Mutations at a nanobody interface with KVU_2584

The target was the UPF0102 protein KVU_2584 from Rhodobacterales.

Target sequence: MTDLRMTGGLRNHLQGAAAEAAVLRHYEALGARLLHSRWRGRAGEIDLILQQGDLTIFVEVKSAASFDRAAFSIQPGQAARILRAAEEFMAGRLADLRIDLALVDGQGHVHVIENAFFA

Starting nanobody, numbered sequentially along the chain: ELQLVESGGGLVQAGGSLTVSCAASGFTISDYITGWSRQAPGKERELVAYINRGGGTSYEDTVKGRFTISRDNAKNTLYLQMNSLKPEDTAMYYCARIEVGRRLQIYWGQGTQVTVSG

This is the structural model for those sequences.
């Protein structure tokens, strides 16, 4: 209990683990199941890896007070790093993959952008 | 061609002021969420401030009251006025356009360096 992340702005943010849990619940409601959380490969960490039928879904989670603010936390080159890590996880398996961005606002609402890093 | 070109960076003493500018071409800035992020050496890029399409502004807590974001729609230019500068404000400052919807589109400028000494 003692970790008071104090100000009104901070009260509106979810912790990283809480944001990931909200995103996981969103995907589970759509029929996906969790394979890994915070999986680390050589190219980097993937926040959530899920399976939905034959599709493996790799999710980057960003949270802030609003969806717009969460989107500003995306780092240059993050798409390339996530793709390399996802390819490492797949390790030559002949299965479909998708890379999603999940934005979480300060009230725990989830907005998912499927295939977020492709034009 | 879509471009975001920052300018106005430089060396400034602690307690001083500086305005950086971002000239946009290829799109109308008032049609999009635009803003400023900054990146200090060895750190991740962090949000500083943004303006939404309706003109509402948002600031990172450490800059509230010191920095003011604004835009001039006639010049298609975004501004960040920085007052009461501190050494911790030293960073490369980047202009950005972000669109969040069915797709995510992020466009960054090349950055302009702000160095606060003292």

Structures and binding effects alike were computed, not measured, with a model scoring each interface.

The first round, G35→E + Y50→F, scored below the starting design, which remained the parent sequence. In CDR2, the binder's Y50 had hydrogen-bonded to target S66 and lain against D68, R69 and F72, while its G35 only grazed F72. The variant could not be placed reliably. Either the missing hydroxyl or a new charge beside the target's phenyl ring may have been responsible.

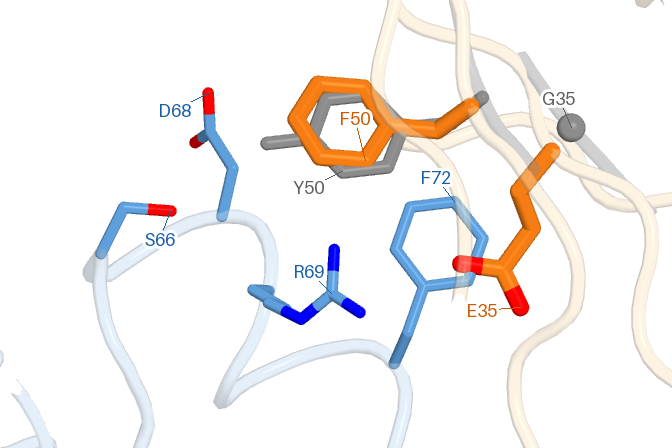
Y50→F + G35→E laid onto the earlier pose near target S66, D68, R69 and F72, with old side chains gray, new ones orange and target residues blue. The close-ups each come from a single predicted structure, whose polar contacts are dashed; the text counts only contacts that most of the models share.

In round 2, I33→Y + G35→I + I106→D was predicted to be deleterious and was dropped. The binder's I33 had contacted target D68 and F72, and its I106 had met target I74. No dependable binding mode emerged. Plausibly the larger CDR1 side chains crowded F72, or aspartate was a poor partner for the nonpolar I74.

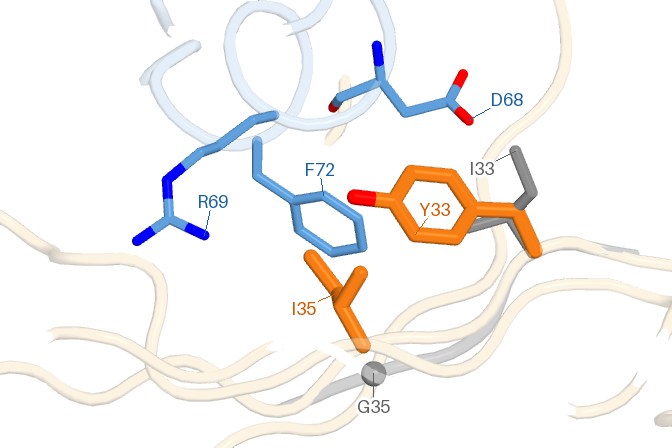
I33→Y + G35→I laid onto the earlier pose, with target D68, R69 and F72.

Round 3 made the single mutation I98→N, which was expected to reduce affinity and was not kept. This CDR3 isoleucine had rested on A71 and F72 of a target helix, and with asparagine the complex became uncertain. The two side chains are similar in size, so the likely cost was putting a polar amide against a hydrophobic surface.

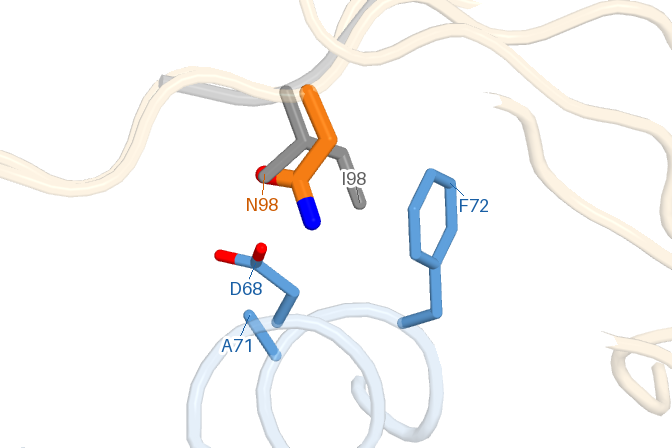
I98→N beside target D68, A71 and F72.

In round 4, I98→L was predicted to be neutral, and the parent sequence stood. Leucine preserved the contacts with target A71 and F72, consistent with a site that accepted either aliphatic shape. A hydrogen bond also appeared between the backbones of binder L104 and target A116, without evident benefit.

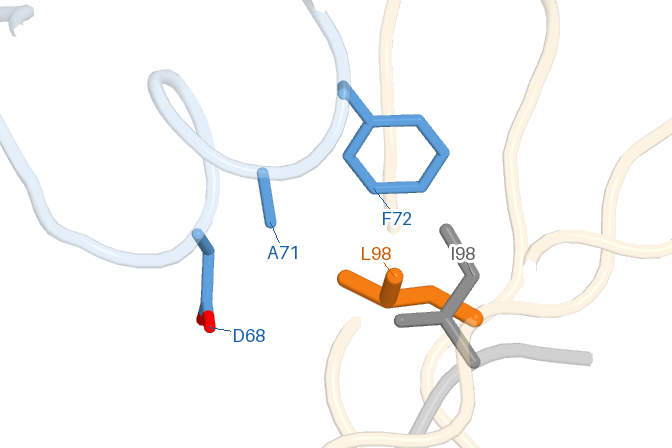
I98→L beside target D68, A71 and F72.

Round 5, T34→M + G35→W + A96→V, was inferior by the score and was discarded. All three original residues had only brushed target F72, and all three replacements were larger. Overfilling the space around that ring was a reasonable explanation, though there was no trustworthy model of the complex to confirm it.

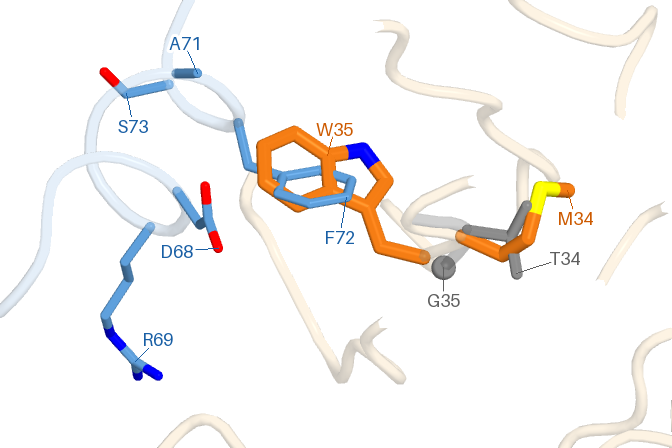
G35→W + T34→M laid onto the earlier pose, with target D68, R69, A71, F72 and S73.

In round 6, I33→A scored about level with the parent sequence and was not adopted. Alanine still reached target D68 but no longer pressed against F72. Elsewhere, binder V100 gained contact with target L103, while binder R103 lost its hydrogen bond to the backbone of target F118. These changes may have offset one another.

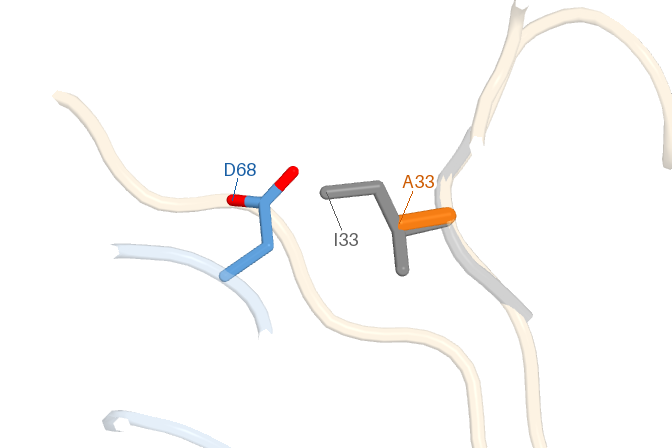
I33→A near target D68, with the old binder laid onto the new pose.

Round 7, Y50→H + V100→I + R103→M, was expected to enhance affinity and became the parent sequence. Histidine gave up the hydrogen bond to target S66 but stayed against D68, R69 and F72. Where valine had scarcely reached the target, the longer I100 settled onto its A71 and L103. Binder M103 lay against target F118, replacing arginine's hydrogen bond, and the backbones of binder L104 and target A116 paired. Better nonpolar coverage by CDR3 was a plausible cause, but no single mutation could be credited.

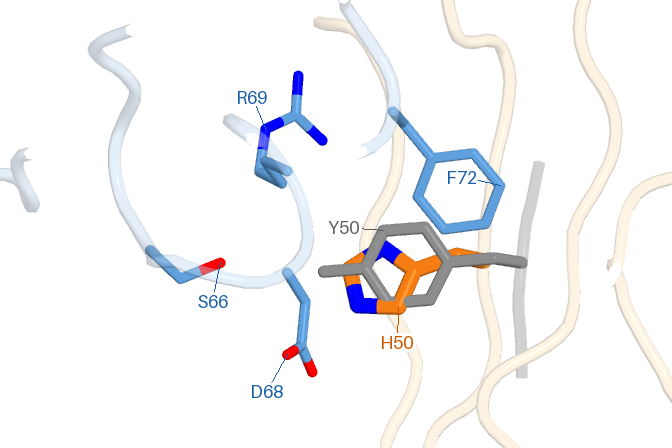
Y50→H among target S66, D68, R69 and F72.

In round 8, H50→N brought a large predicted loss, so histidine stayed. Its ring had spanned target D68, R69 and F72, and without it the nanobody had no well-defined placement. Asparagine can mimic some of histidine's hydrogen bonding, which suggested that the broad, flat ring was what mattered here.

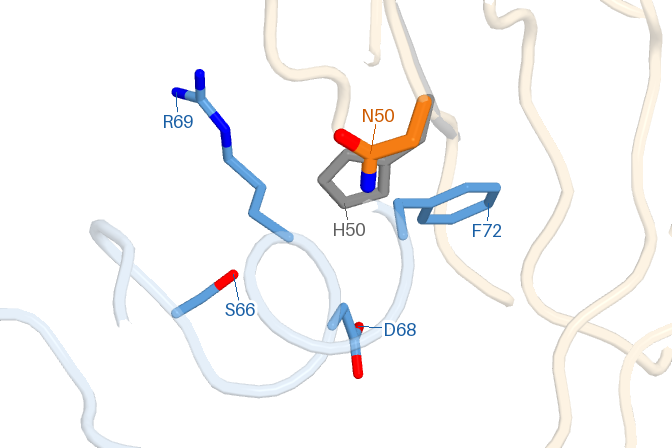
H50→N among target S66, D68, R69 and F72.

Round 9, H50→A + R102→K, scored far below the parent sequence and was set aside. The bound geometry was again unreliable. Binder R102 had only skimmed target I113 and E114, and lysine conserved its charge. Removing the ring that faced target D68, R69 and F72 was therefore the likelier cause, although the two mutations were not separated.

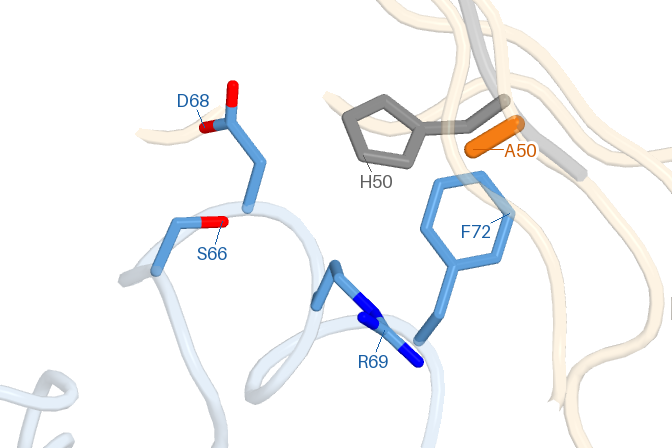
H50→A among target S66, D68, R69 and F72.

In round 10, T34→M + I98→F was predicted to be strongly deleterious and was rejected. No credible complex was obtained. A rigid phenyl ring may have been too bulky for the spot on target A71 and F72 that isoleucine and leucine had both fitted. However, binder T34 lay at the edge of F72, and its replacement by methionine had also featured in the predicted loss of round 5.

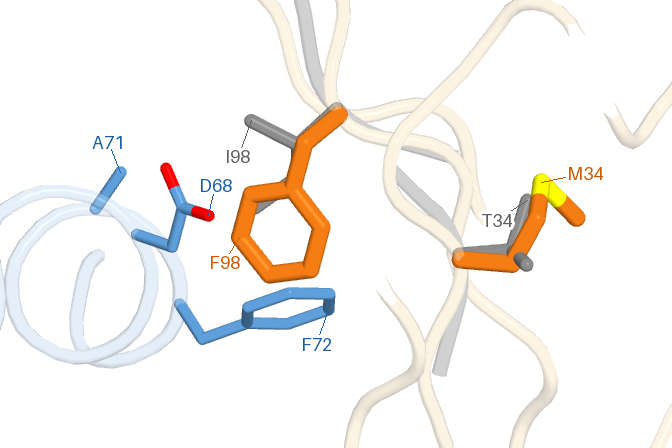
I98→F + T34→M laid onto the earlier pose, with target D68, A71 and F72.

Round 11 tried H50→R + N52→Y, which was far inferior by the score and went no further. Binder N52 had made no consistent contact, and the variant's position on the target was unresolved. Arginine might have paired with target D68, but it also brought a positive charge toward R69 and replaced a compact ring with a flexible chain. The tyrosine's bulk could have contributed too.

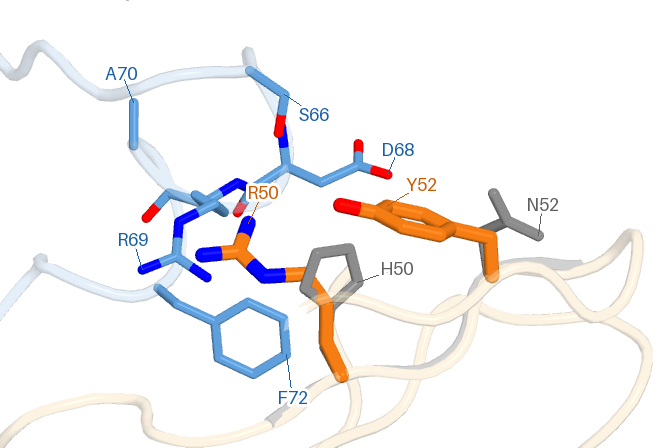
H50→R + N52→Y laid onto the earlier pose, with target S66, D68, R69, A70 and F72.

In round 12, H50→Y + L104→V + I106→L gave a predicted loss and was not retained. Tyrosine restored the hydrogen bond to target S66, and L106 maintained contact with target I74. Binder V104 still met target L101 but lost both I74 and the backbone bond to A116. Regaining one polar contact was evidently not enough, though each mutation's share was unknown.

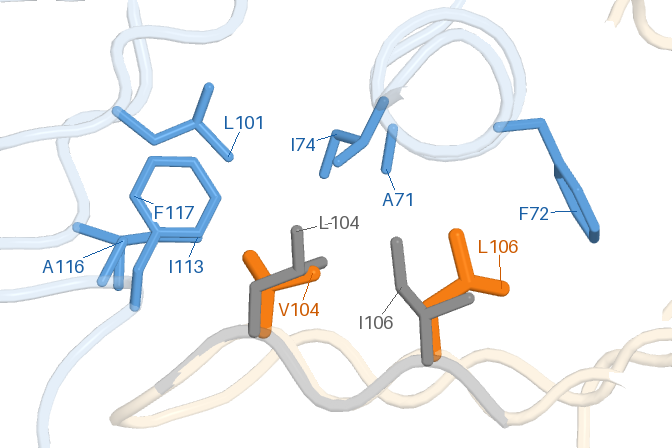
L104→V + I106→L with target A71, F72, I74, L101, I113, A116 and F117.

Round 13, I33→L + Y59→L + I106→V, scored below the parent sequence, which was kept. Binder L33 contacted target D68 and F72 as isoleucine had, and position 59 stayed on the fringe of target R69. The clearest difference was that the shorter V106 no longer reached target I74, a possible but unproven source of the decline.

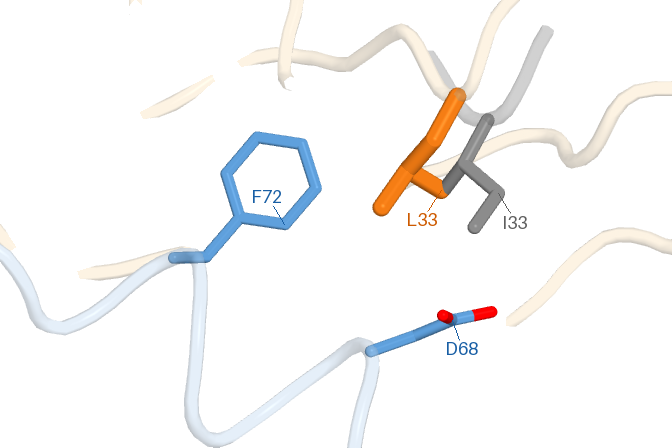
I33→L beside target D68 and F72.

In round 14, Q105→R was expected to leave affinity about unchanged and was not carried forward. Neither glutamine nor arginine engaged the target consistently. Although this position lay between two contacting CDR3 residues, the added charge apparently found no partner.

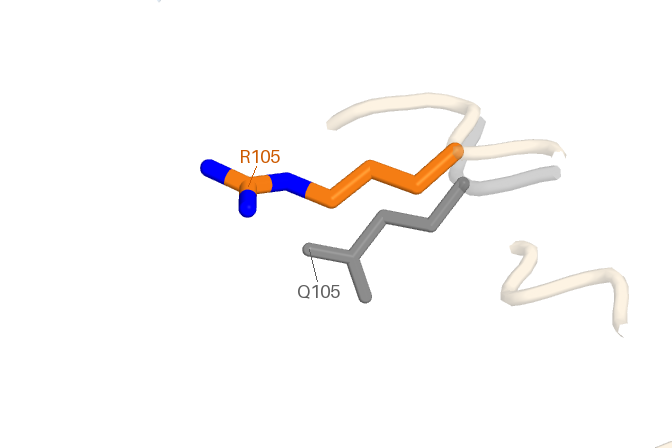
Q105→R, with no target residue near enough to be drawn.

Round 15 introduced G101→A, which was predicted to be deleterious, so glycine remained. The residue's light contact shifted from target I113 to H111. Binder I100 gained contact with target F67 and a backbone hydrogen bond to H111, and binder L104 reached target I113. In exchange, M103 came off target F118, and L104 lost its backbone bond to target A116. Glycine's conformational freedom may have allowed a loop shape that served better than the new contacts did.

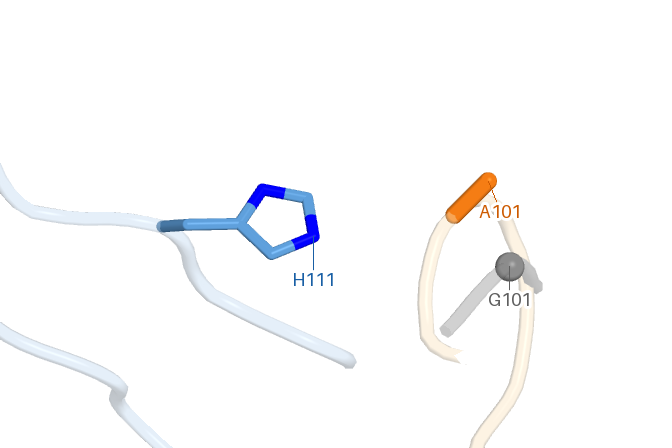
G101→A beside target H111.

In round 16, S58→F + Y59→I was expected to reduce affinity sharply and was abandoned. Binder S58 had hydrogen-bonded to target R69, which Y59 only brushed, and the variant yielded no convincing arrangement. Phenylalanine could not have made that bond and may have crowded the arginine, though an effect of the neighboring mutation was not excluded.

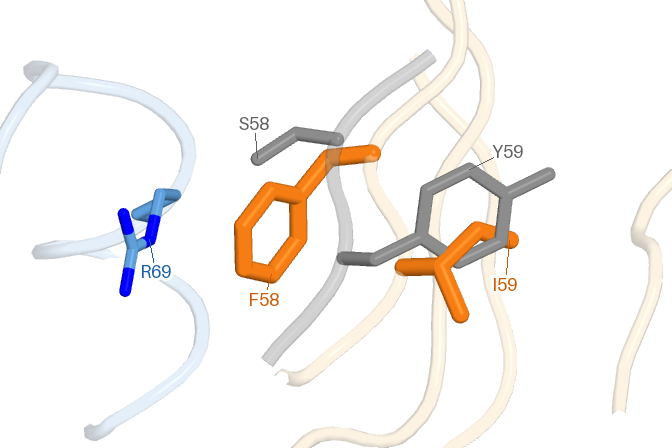
S58→F + Y59→I beside target R69.

Round 17, I33→A + I98→L, was superior by the score and became the parent sequence. Binder A33 largely withdrew from target D68 and F72, while L98 took up contact with D68 and held on to A71 and F72. Binder H50 gained a hydrogen bond to target D68 and I100 reached target F67, although I106 left target I74. Each mutation had been neutral alone in the starting design. Trimming position 33 may have made room for leucine, or the mutations from round 7 may have changed the setting.

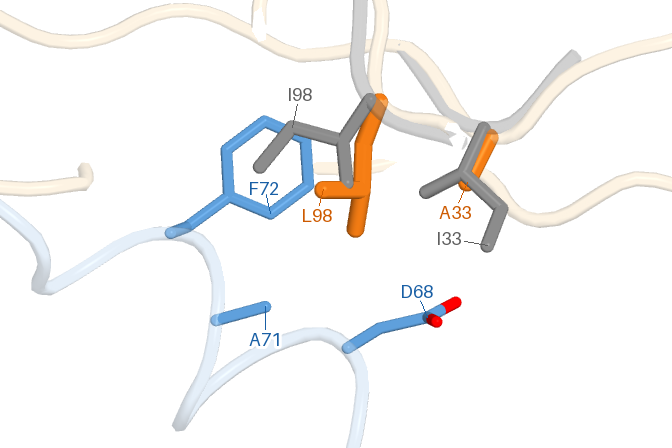
I98→L + I33→A with target D68, A71 and F72.

In round 18, L104→V produced a predicted gain and was kept. Valine retained contact with target L101 and the backbone bond to A116, while exchanging I74 for I113. Binder I106 gained target F72, whereas I100 lost target F67, L103 and I113, so the contacts alone did not clearly explain the result. A β-branched residue favors an extended backbone, which may have suited the pairing with A116. Yet that bond had been absent when valine appeared with other mutations in round 12, so any such advantage seemed to depend on context.

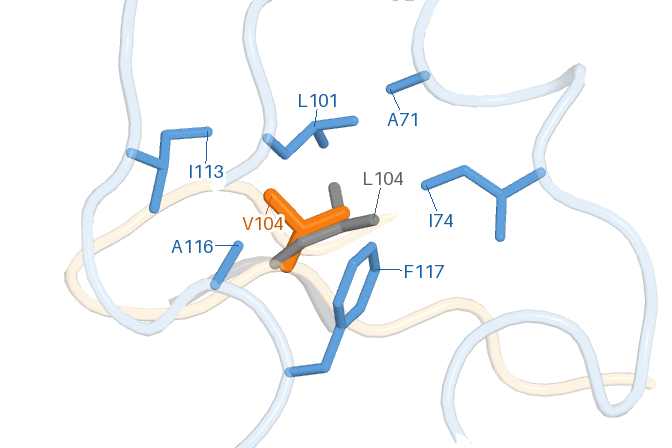
L104→V with target A71, I74, L101, I113, A116 and F117.

The best design overall carried I33→A + Y50→H + I98→L + V100→I + R103→M + L104→V. It scored far above the start, and its interface was predicted with moderate confidence.

Final sequence: ELQLVESGGGLVQAGGSLTVSCAASGFTISDYATGWSRQAPGKERELVAHINRGGGTSYEDTVKGRFTISRDNAKNTLYLQMNSLKPEDTAMYYCARLEIGRMVQIYWGQGTQVTVSG

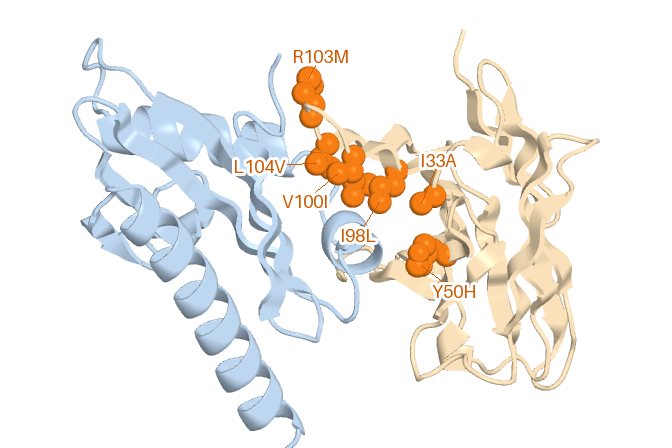
The whole final complex, with the target pale blue, the binder pale orange and side chains that differ from the start as orange spheres.

Taken together, the predictions favored a binder that surrounded target F72 with moderately sized, mostly nonpolar side chains: L47, H50, A96, L98 and I106. Position 98 did best as an aliphatic residue, with leucine preferred in company with a small A33. Position 50 appeared to need a ring, with histidine in the best design and tyrosine also giving a defined complex. Alongside, binder S58 offered a small hydrogen-bonding partner to target R69. The framework residues E44 and R45, never varied, met target Q75, and R45 also lay against P76.

Further along CDR3, the predictions favored hydrophobic side chains: I100 on target A71, M103 on target A116, F118 and A119, V104 on target L101 and I113, and I106 on target F72 and I74. They also favored glycine at binder position 101 and a backbone hydrogen bond from position 104 to target A116. The clearest things to avoid were asparagine at binder position 50 or 98 and alanine at 101. On the weaker evidence of combined mutations, the predictions also disfavored bulk or charge at 34 and 35, alanine or arginine at 50, phenylalanine at 58 or 98, and a shorter or acidic residue at 106.